Mutating an antibody Fv against a DUF4325 domain-containing protein

The target is a DUF4325 domain-containing protein from Candidatus Peregrinibacteria.

Target sequence: MILLMRNFGEKLDSRPAGREAWLAMQPRLREISPEEKMTLDFDGVLLLTPSFADEFVTRLLTEYPQRVILKSTNRNVTVQKTLEFLRETWERKPDMQ

Starting Fv, numbered sequentially along its heavy (H:) and light (L:) chains, with target residues left unprefixed below: VH: QVQLQQSDAELVKPGASVKISCKASGYIFTDYDMHWAKQKPEQGLEWIGYIDPENGNTKYNEKFKGKATLTADKSSSTAYMQLNSLTSEDSAVYFCKRGALVHWGQGTTLTVSS VL: DIQMTQSPASLSVSVGETVTITCRASENIGFYIAWYQQKQGKSPQLLVYADGLRKDGVPSRFSGSGSGTQYSLKINSLQSEDFGSYYCQHADKNGSTFGGGTRLEIK

A model of the two together, with the target as the first chain:
């Protein structure tokens, strides 16, 4: 499964927006196969704050361990810095492309 | 469970060298940089530097260049910090850290005394 | 090098009061800040970080705020177990800088 994060907006910049994105994905997440990996593609995202990322990315990594790939994380400096800062709090480093 | 176990306290004479170890468990050792910090009594914390255990690359706080040398052994999941030409100013507690923020070792007390 | 100027250096307050500790960065550091509590003889423990995130298990009376060059740690309704030292930290790929610390004493 590939998820274009810009589908939630170009600026992913609040906890409420992260929560809305999380809720919008629940029907699709309930139907994924047990072996299926999820790719979060950050291409086209202009701003990512730690609180949005914590509500969505951190939560996804926690609920679907070792099944999450982060892609296009070096295309925007705020995306890169936010994900680098938050990964300090994660138990394992996700696959980053 | 991420754990960082540091070597025991050291009492050394001025001019000597010491090597402090930090054994990591509970994560993939090469996934995160290993950082080191110094804390003198009553003076707070100073960042010393980090090592990337994957490739051995280091970055040092300018204040500690020539004083500290950071190494890592992938096969034992252990990071090391060597401190050279010790003086009383090197007496402190030294911490290793997985990355910059969350996981700290228990600290190693170094006392430099004549 | 980024410098972190932390104030106050020490503070004596009563249980139940609200405490604010501040850090000023020498340049804009965005959300890349962390706050620690340290008990005597122990390692620092992460409290709050980034844009107001709280480490799991940290009581909600601890909150972080700020942006640009001005940052604060707030402790509402201070408890007796909150005494100790507090540090701010900026960190990025180039290194790390700590504030000078704040010793919080119960009056």

All structures and binding changes described here are computational predictions, not experimental observations.

1. The combination of H:G99P, H:V102L and L:Y49F is predicted to be harmful relative to the starting design. In CDR-H3, H:Pro99 rests against Glu88, which the glycine only grazed, and H:Leu102 keeps the valine's contact with Thr89. Framework residue L:49 also stays on Thr89 without its hydroxyl. However, H:Arg98 loses its hydrogen bond to the Glu91 backbone, perhaps because the neighbouring proline constrains the loop. The starting design remains the current lead.

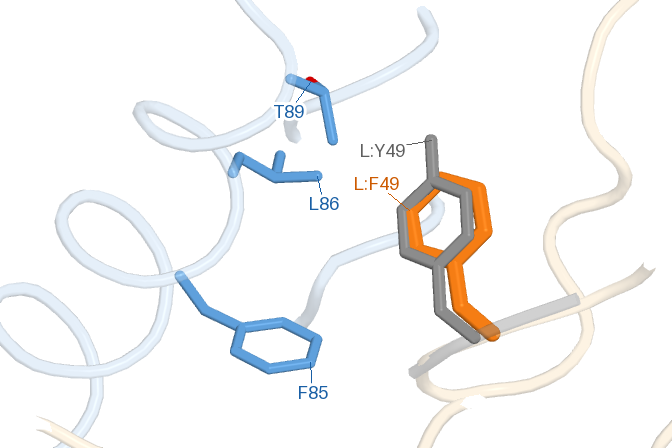
L:Y49F beside target Phe85, Leu86 and Thr89, with the old side chain gray, the new one orange and target residues blue. In every panel, a dashed line is a polar contact in that particular model; some don't hold up in repeat predictions, and the text doesn't count them.

2. Together, L:I33Y, L:K55R and L:A91S are predicted to be beneficial. Positions L:33 in CDR-L1 and L:91 in CDR-L3 only brush Phe85, before and after, while L:Arg55 in CDR-L2 just reaches Thr89, where the lysine had no stable contact. The unmutated L:Tyr32 gains a hydrogen bond to Thr82, so the effect may be an indirect adjustment of the light-chain loops. No mutation can be singled out, and all three enter the current lead.

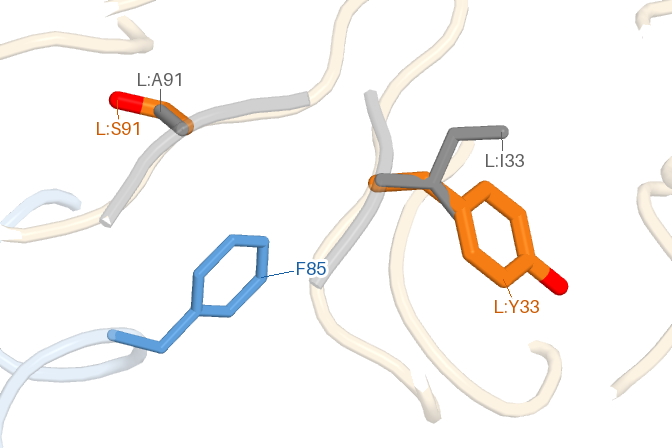
L:I33Y and L:A91S, shown with target Phe85.

3. H:D33N, in CDR-H1, is predicted to be neutral. Neither aspartate nor asparagine makes a lasting contact with the target, which probably explains why removing the charge matters so little. The current lead keeps H:Asp33.

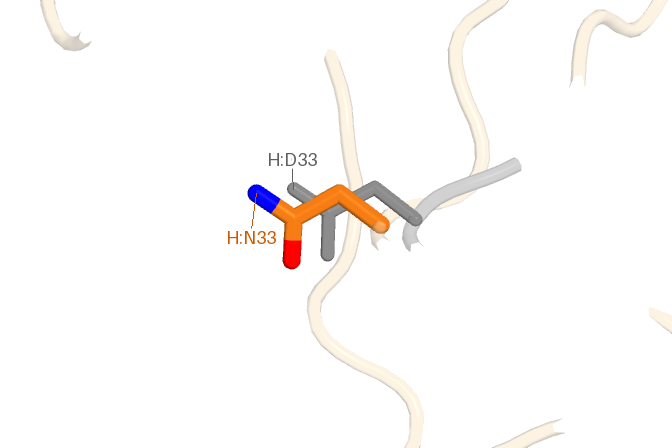
H:D33N, with no target residue near enough to be drawn.

4. Pairing H:I28T with L:Y32L is predicted to be helpful. In CDR-H1, H:Thr28 gives up the isoleucine's glancing contact with Arg92. In CDR-L1, L:Leu32 stays against Phe85 but loses the tyrosine's contact with Lys81 and its hydrogen bond to Thr82. Next door, L:Phe31 leaves Thr49 and settles against Lys81 and Thr82. A smaller residue at L:32 may let that ring sit better on the helix, although the threonine could also contribute. This variant becomes the current lead.

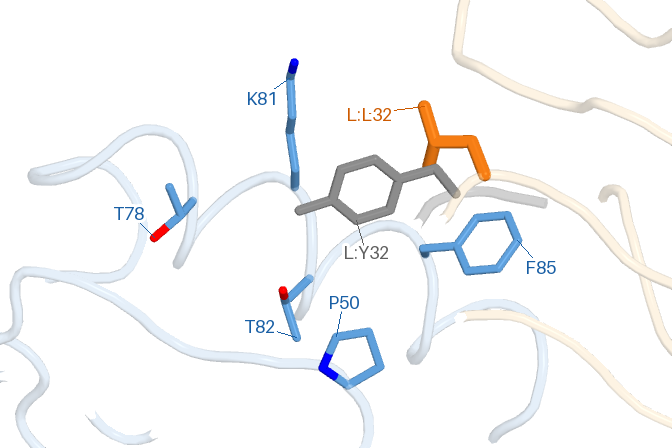
L:Y32L among target Pro50, Thr78, Lys81, Thr82 and Phe85.

5. A variant carrying H:Y32N, L:Y33P and L:D51Y is predicted to be strongly deleterious, and it cannot be placed reliably on the target. In the current lead, H:Tyr32 of CDR-H1 hydrogen-bonds to the backbone of Arg87 and Trp90 and lies against Arg87, Glu88 and Lys93. L:Asp51 of CDR-L2 sits against Pro50 and hydrogen-bonds to the side chain and backbone of Ser51. Asparagine is probably too short for the first role and tyrosine too bulky for the second, while proline could distort CDR-L1. None is kept.

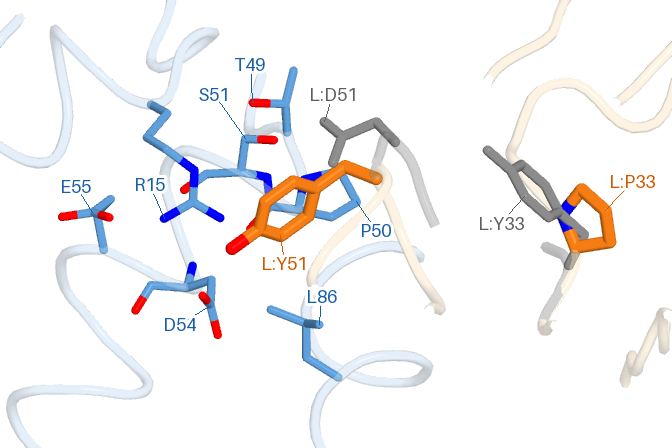
L:D51Y and L:Y33P laid onto the earlier design's pose, near target Arg15, Pro50, Ser51 and Asp54.

6. H:D31E with L:Y49I is predicted to be very harmful. H:Glu31 in CDR-H1 touches Lys93 as the aspartate did, whereas L:Ile49 contacts Phe85 in place of the tyrosine's Thr89. Elsewhere, H:Gln1 loses its backbone hydrogen bond to Glu91, H:Tyr32 leaves Lys93, and L:Phe31 slips from Lys81 toward Thr49. A short, branched side chain may fill the space at L:49 poorly and shift the whole fit, though the glutamate is not cleared. The current lead stands.

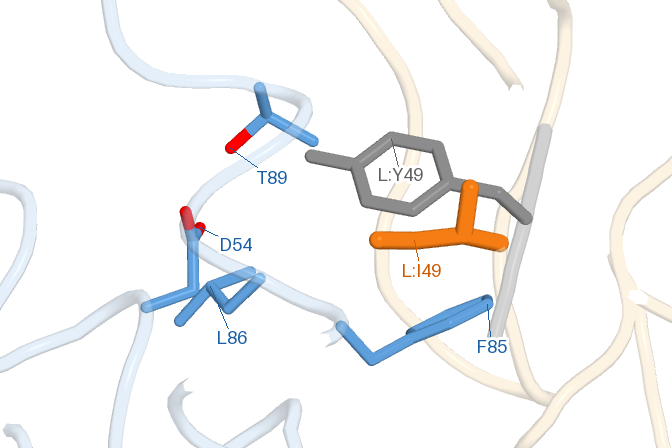
L:Y49I with target Asp54, Phe85, Leu86 and Thr89.

7. Introducing H:Y32F, L:F31L and L:A50I is also predicted to be highly deleterious, leaving no trustworthy model of the complex. Phenylalanine lacks the hydroxyl with which H:Tyr32 reaches the target backbone. Leucine offers less surface than L:Phe31, which spans Pro50, Lys81, Thr82 and Phe85. L:Ala50 in CDR-L2 fits against Pro50 and Phe85, where isoleucine may be too large. Any of these could be responsible, and all are discarded.

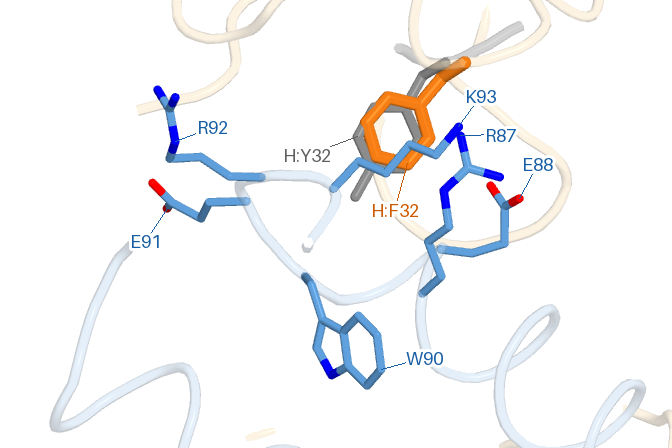
H:Y32F beside target Arg87, Glu88 and the Trp90 to Lys93 loop.

8. The pair H:R98N and L:S91T is predicted to be severely harmful, again without a dependable binding orientation. H:Arg98 of CDR-H3 normally hydrogen-bonds to the backbone of Trp90 and Glu91, just past the end of a target helix. A long, positive side chain suits the carbonyls exposed in such a place, and asparagine has neither the reach nor the charge. L:Ser91 is marginal to the interface, so the arginine is the likelier cause. Both original residues stay.

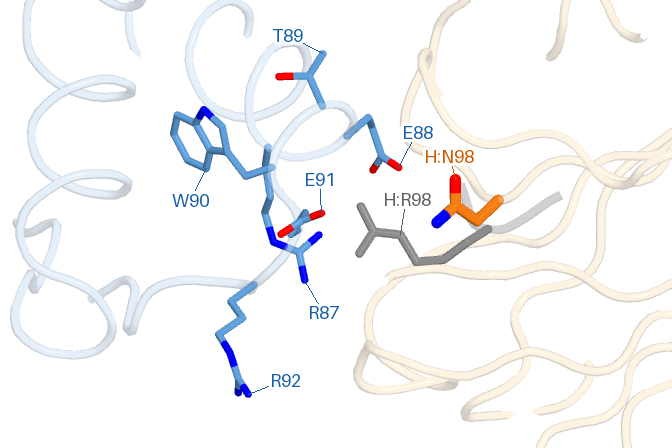
H:R98N and the target stretch from Arg87 to Arg92.

9. Combining H:L101F and L:L53G is predicted to be deleterious. In CDR-H3, H:Phe101 keeps the leucine's contact with Phe85 but trades packing against Glu88 for a backbone hydrogen bond to it. In CDR-L2, the leucine covered Pro50, Ser51 and Asp54, whereas L:Gly53 only skims Arg15 and Asp54. L:Tyr49 gains a hydrogen bond to Asp54 and contact with Phe85, and H:Val2 meets Glu91. These additions apparently fail to compensate for the lost packing, and the variant is dropped.

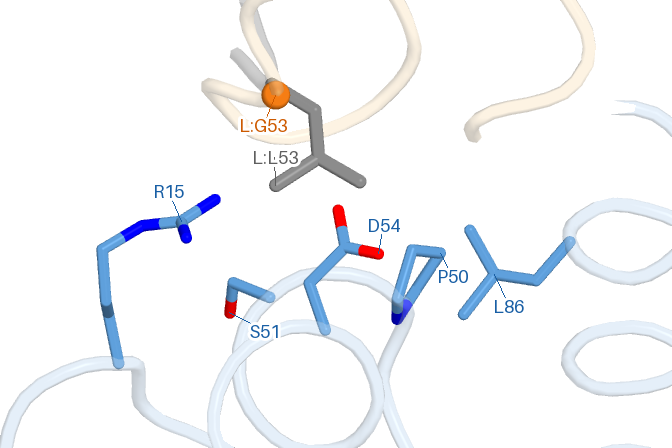
L:L53G near target Arg15, Pro50, Ser51, Asp54 and Leu86.

10. For H:Y27N plus H:L101H, the prediction is strongly harmful. Position H:27 in CDR-H1 is peripheral, with tyrosine grazing Glu91 and Arg92 and asparagine only Glu91. H:His101 holds Phe85 but releases Glu88. L:Phe31 picks up Thr49, while H:Arg98 loses its hydrogen bonds to the Trp90 and Glu91 backbone and H:Gln1 its bond to Glu91. Either the polar histidine or the loss of a ring supporting CDR-H1 might unsettle this region. The current lead is unchanged.

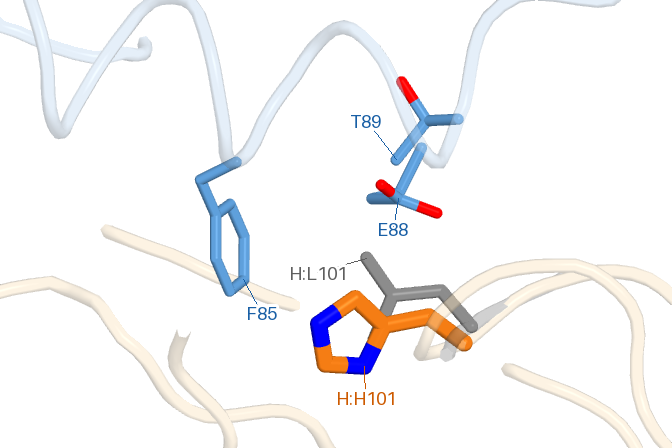
H:L101H with target Phe85, Glu88 and Thr89.

11. H:Y32L together with L:F31E is predicted to be highly deleterious, and the Fv finds no convincing position on the target. Leucine cannot make the side-chain hydrogen bonds of H:Tyr32. Glutamate brings a charge where L:Phe31 covered Pro50 and Phe85, a likely desolvation cost that nearby Lys81 may not repay. Neither mutation is retained.

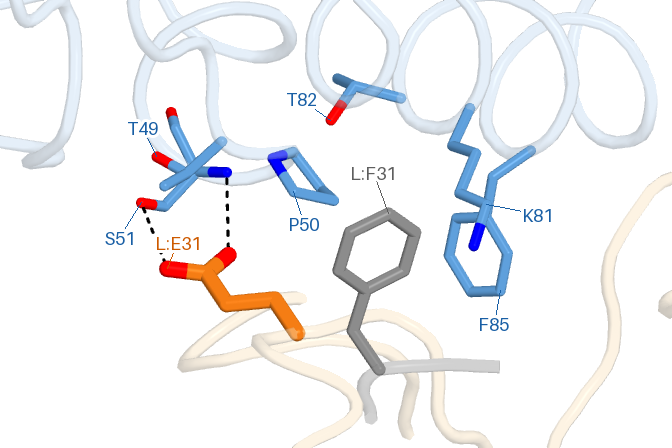
L:F31E among target Thr49, Pro50, Ser51, Lys81, Thr82 and Phe85.

12. The variant with H:Y32F, H:A100L and L:D51G is predicted to be very harmful. H:Phe32 still lies along Arg87, Glu88 and Lys93 and adds Arg92, but the hydrogen bonds to the target backbone are gone. L:Gly51 loses the aspartate's hold on Pro50 and Ser51 entirely. In CDR-H3, H:Leu100 keeps the alanine's backbone bond to Glu88 and adds packing against Phe85 and Glu88, while H:Val2 reaches Glu91 and L:Tyr49 reaches Leu86. Extra nonpolar contact seems a poor substitute for these hydrogen bonds, and the current lead stays.

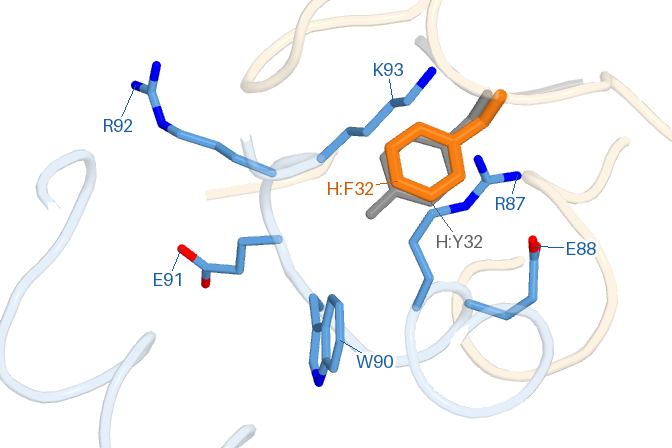
H:Y32F shown against target Arg87, Glu88, Trp90, Glu91, Arg92 and Lys93.

13. Taken together, H:D31Y, H:Y32R and H:L101I are predicted to be strongly deleterious. H:Tyr31 adds Arg92 to the existing Lys93 contact but removes a negative charge from this basic loop. H:Arg32 touches Glu88, lacks the tyrosine's hydrogen bonds and places a positive charge close to Arg87, so repulsion is a plausible contributor. H:Ile101 keeps the leucine's partners. H:Gln1 and H:Arg98 also lose their bonds to Glu91, and L:Phe31 leaves Lys81. The variant is set aside.

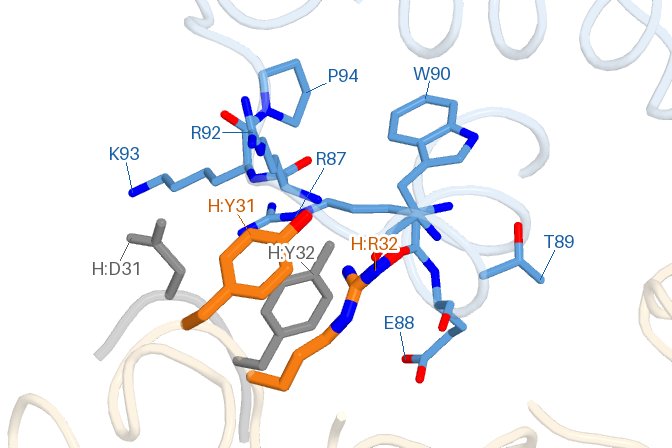
H:Y32R and H:D31Y near target Arg87, Glu88, Arg92 and Lys93.

14. H:Y32Q alongside H:V102R is predicted to be severely harmful. H:Gln32 preserves the hydrogen bond to the Arg87 backbone, but not the bond to Trp90 or the ring's packing. H:Arg102 keeps Thr89, hydrogen-bonds to its backbone, touches Glu88 and forms a salt bridge with Glu91. Meanwhile H:Arg98 loses its bond to Trp90 and H:Gln1 its bond to Glu91, and several packing contacts shift. An exposed salt bridge may be worth little beside the disrupted backbone recognition. Neither mutation is carried forward.

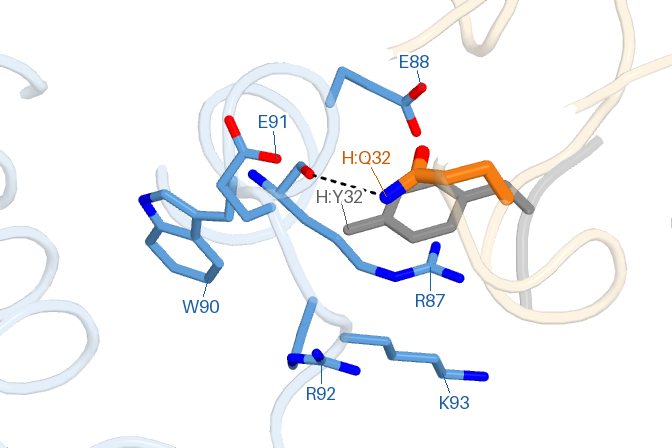
H:Y32Q with target Arg87, Glu88 and residues Trp90 to Lys93.

15. On its own, L:Y49N is predicted to be highly deleterious, with no reliable placement of the Fv. The tyrosine rests against Thr89, near Phe85 and Leu86, and a small polar amide probably leaves this largely nonpolar patch uncovered. The poor isoleucine variant fits a need for a large ring, although the phenylalanine variant, with its other mutations, also fell short. L:Tyr49 is retained.

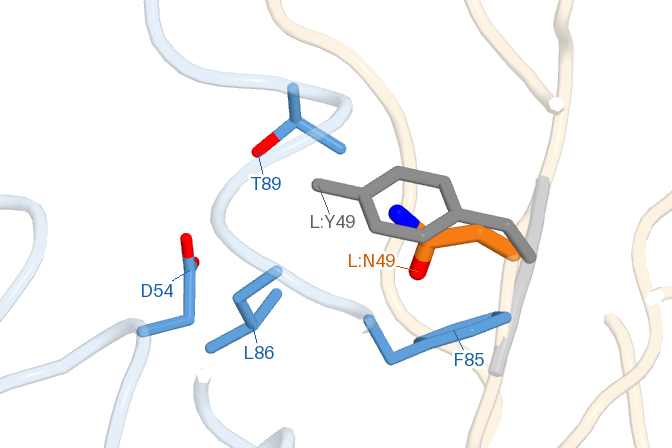
L:Y49N beside target Asp54, Phe85, Leu86 and Thr89.

16. The single mutation L:L32Q is predicted to be beneficial. Glutamine lies against Phe85 just as leucine did, so the contacts do not explain the gain. Possibly its methylenes supply enough packing while its amide better suits the polar surroundings near Lys81. This variant becomes the current lead.

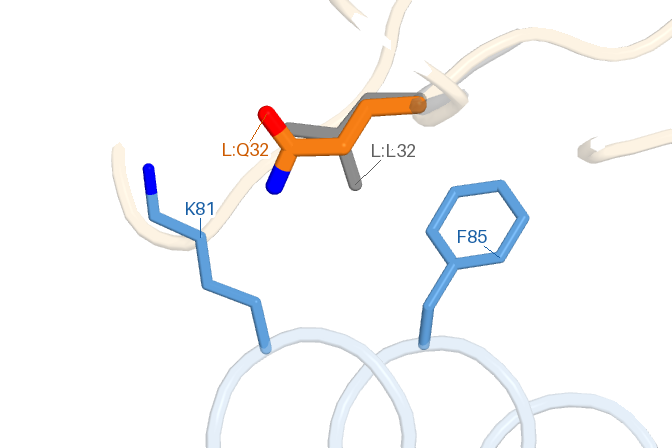
L:L32Q with target Lys81 and Phe85.

That last variant is the best overall, and it is predicted to bind far better than the starting Fv, with a confidently modelled interface. It carries H:I28T, L:Y32Q, L:I33Y, L:K55R and L:A91S.

Final design: VH: QVQLQQSDAELVKPGASVKISCKASGYTFTDYDMHWAKQKPEQGLEWIGYIDPENGNTKYNEKFKGKATLTADKSSSTAYMQLNSLTSEDSAVYFCKRGALVHWGQGTTLTVSS VL: DIQMTQSPASLSVSVGETVTITCRASENIGFQYAWYQQKQGKSPQLLVYADGLRRDGVPSRFSGSGSGTQYSLKINSLQSEDFGSYYCQHSDKNGSTFGGGTRLEIK

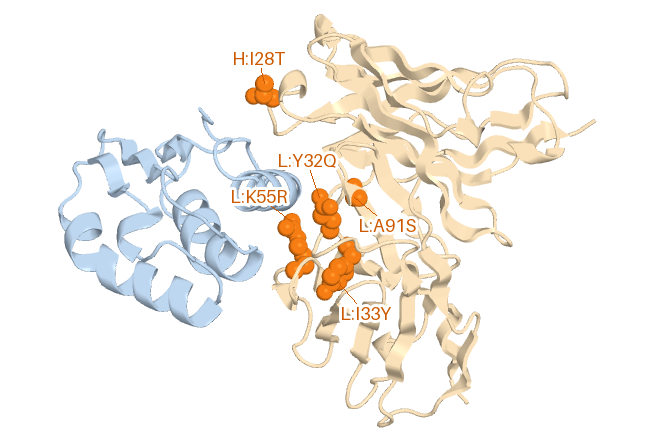
The final complex, with the target pale blue, the binder pale orange and side chains that differ from the start as orange spheres.

For this target, the predictions favor a binder that hydrogen-bonds to the backbone from Arg87 to Lys93, where a helix runs into a loop. Tyrosine at H:32 and arginine at H:98 do much of this, supported by the backbone of H:Ala100 at Glu88 and by L:Arg55 at Thr89. Every variant replacing H:Tyr32 or H:Arg98 fares much worse, though always in company with other mutations.

Around Pro50, Phe85 and Thr89, the models favor well-fitted nonpolar surface: phenylalanine at L:31, tyrosine at L:49, a small alanine at L:50, and the aliphatic L:Leu53, H:Leu101 and H:Val102. Aspartate at L:51 provides the polar match for Ser51. At L:32, glutamine is preferred to leucine, and the original ring appears dispensable.

The predictions argue against a small polar residue at L:49 and, less directly, against positive charge beside Arg87, charge on the Pro50 and Phe85 patch, and glycine at L:51 or L:53. They favor preserving the central hydrogen bonds and adjusting the residues around them, since added packing or a new salt bridge does not rescue variants that lose those bonds.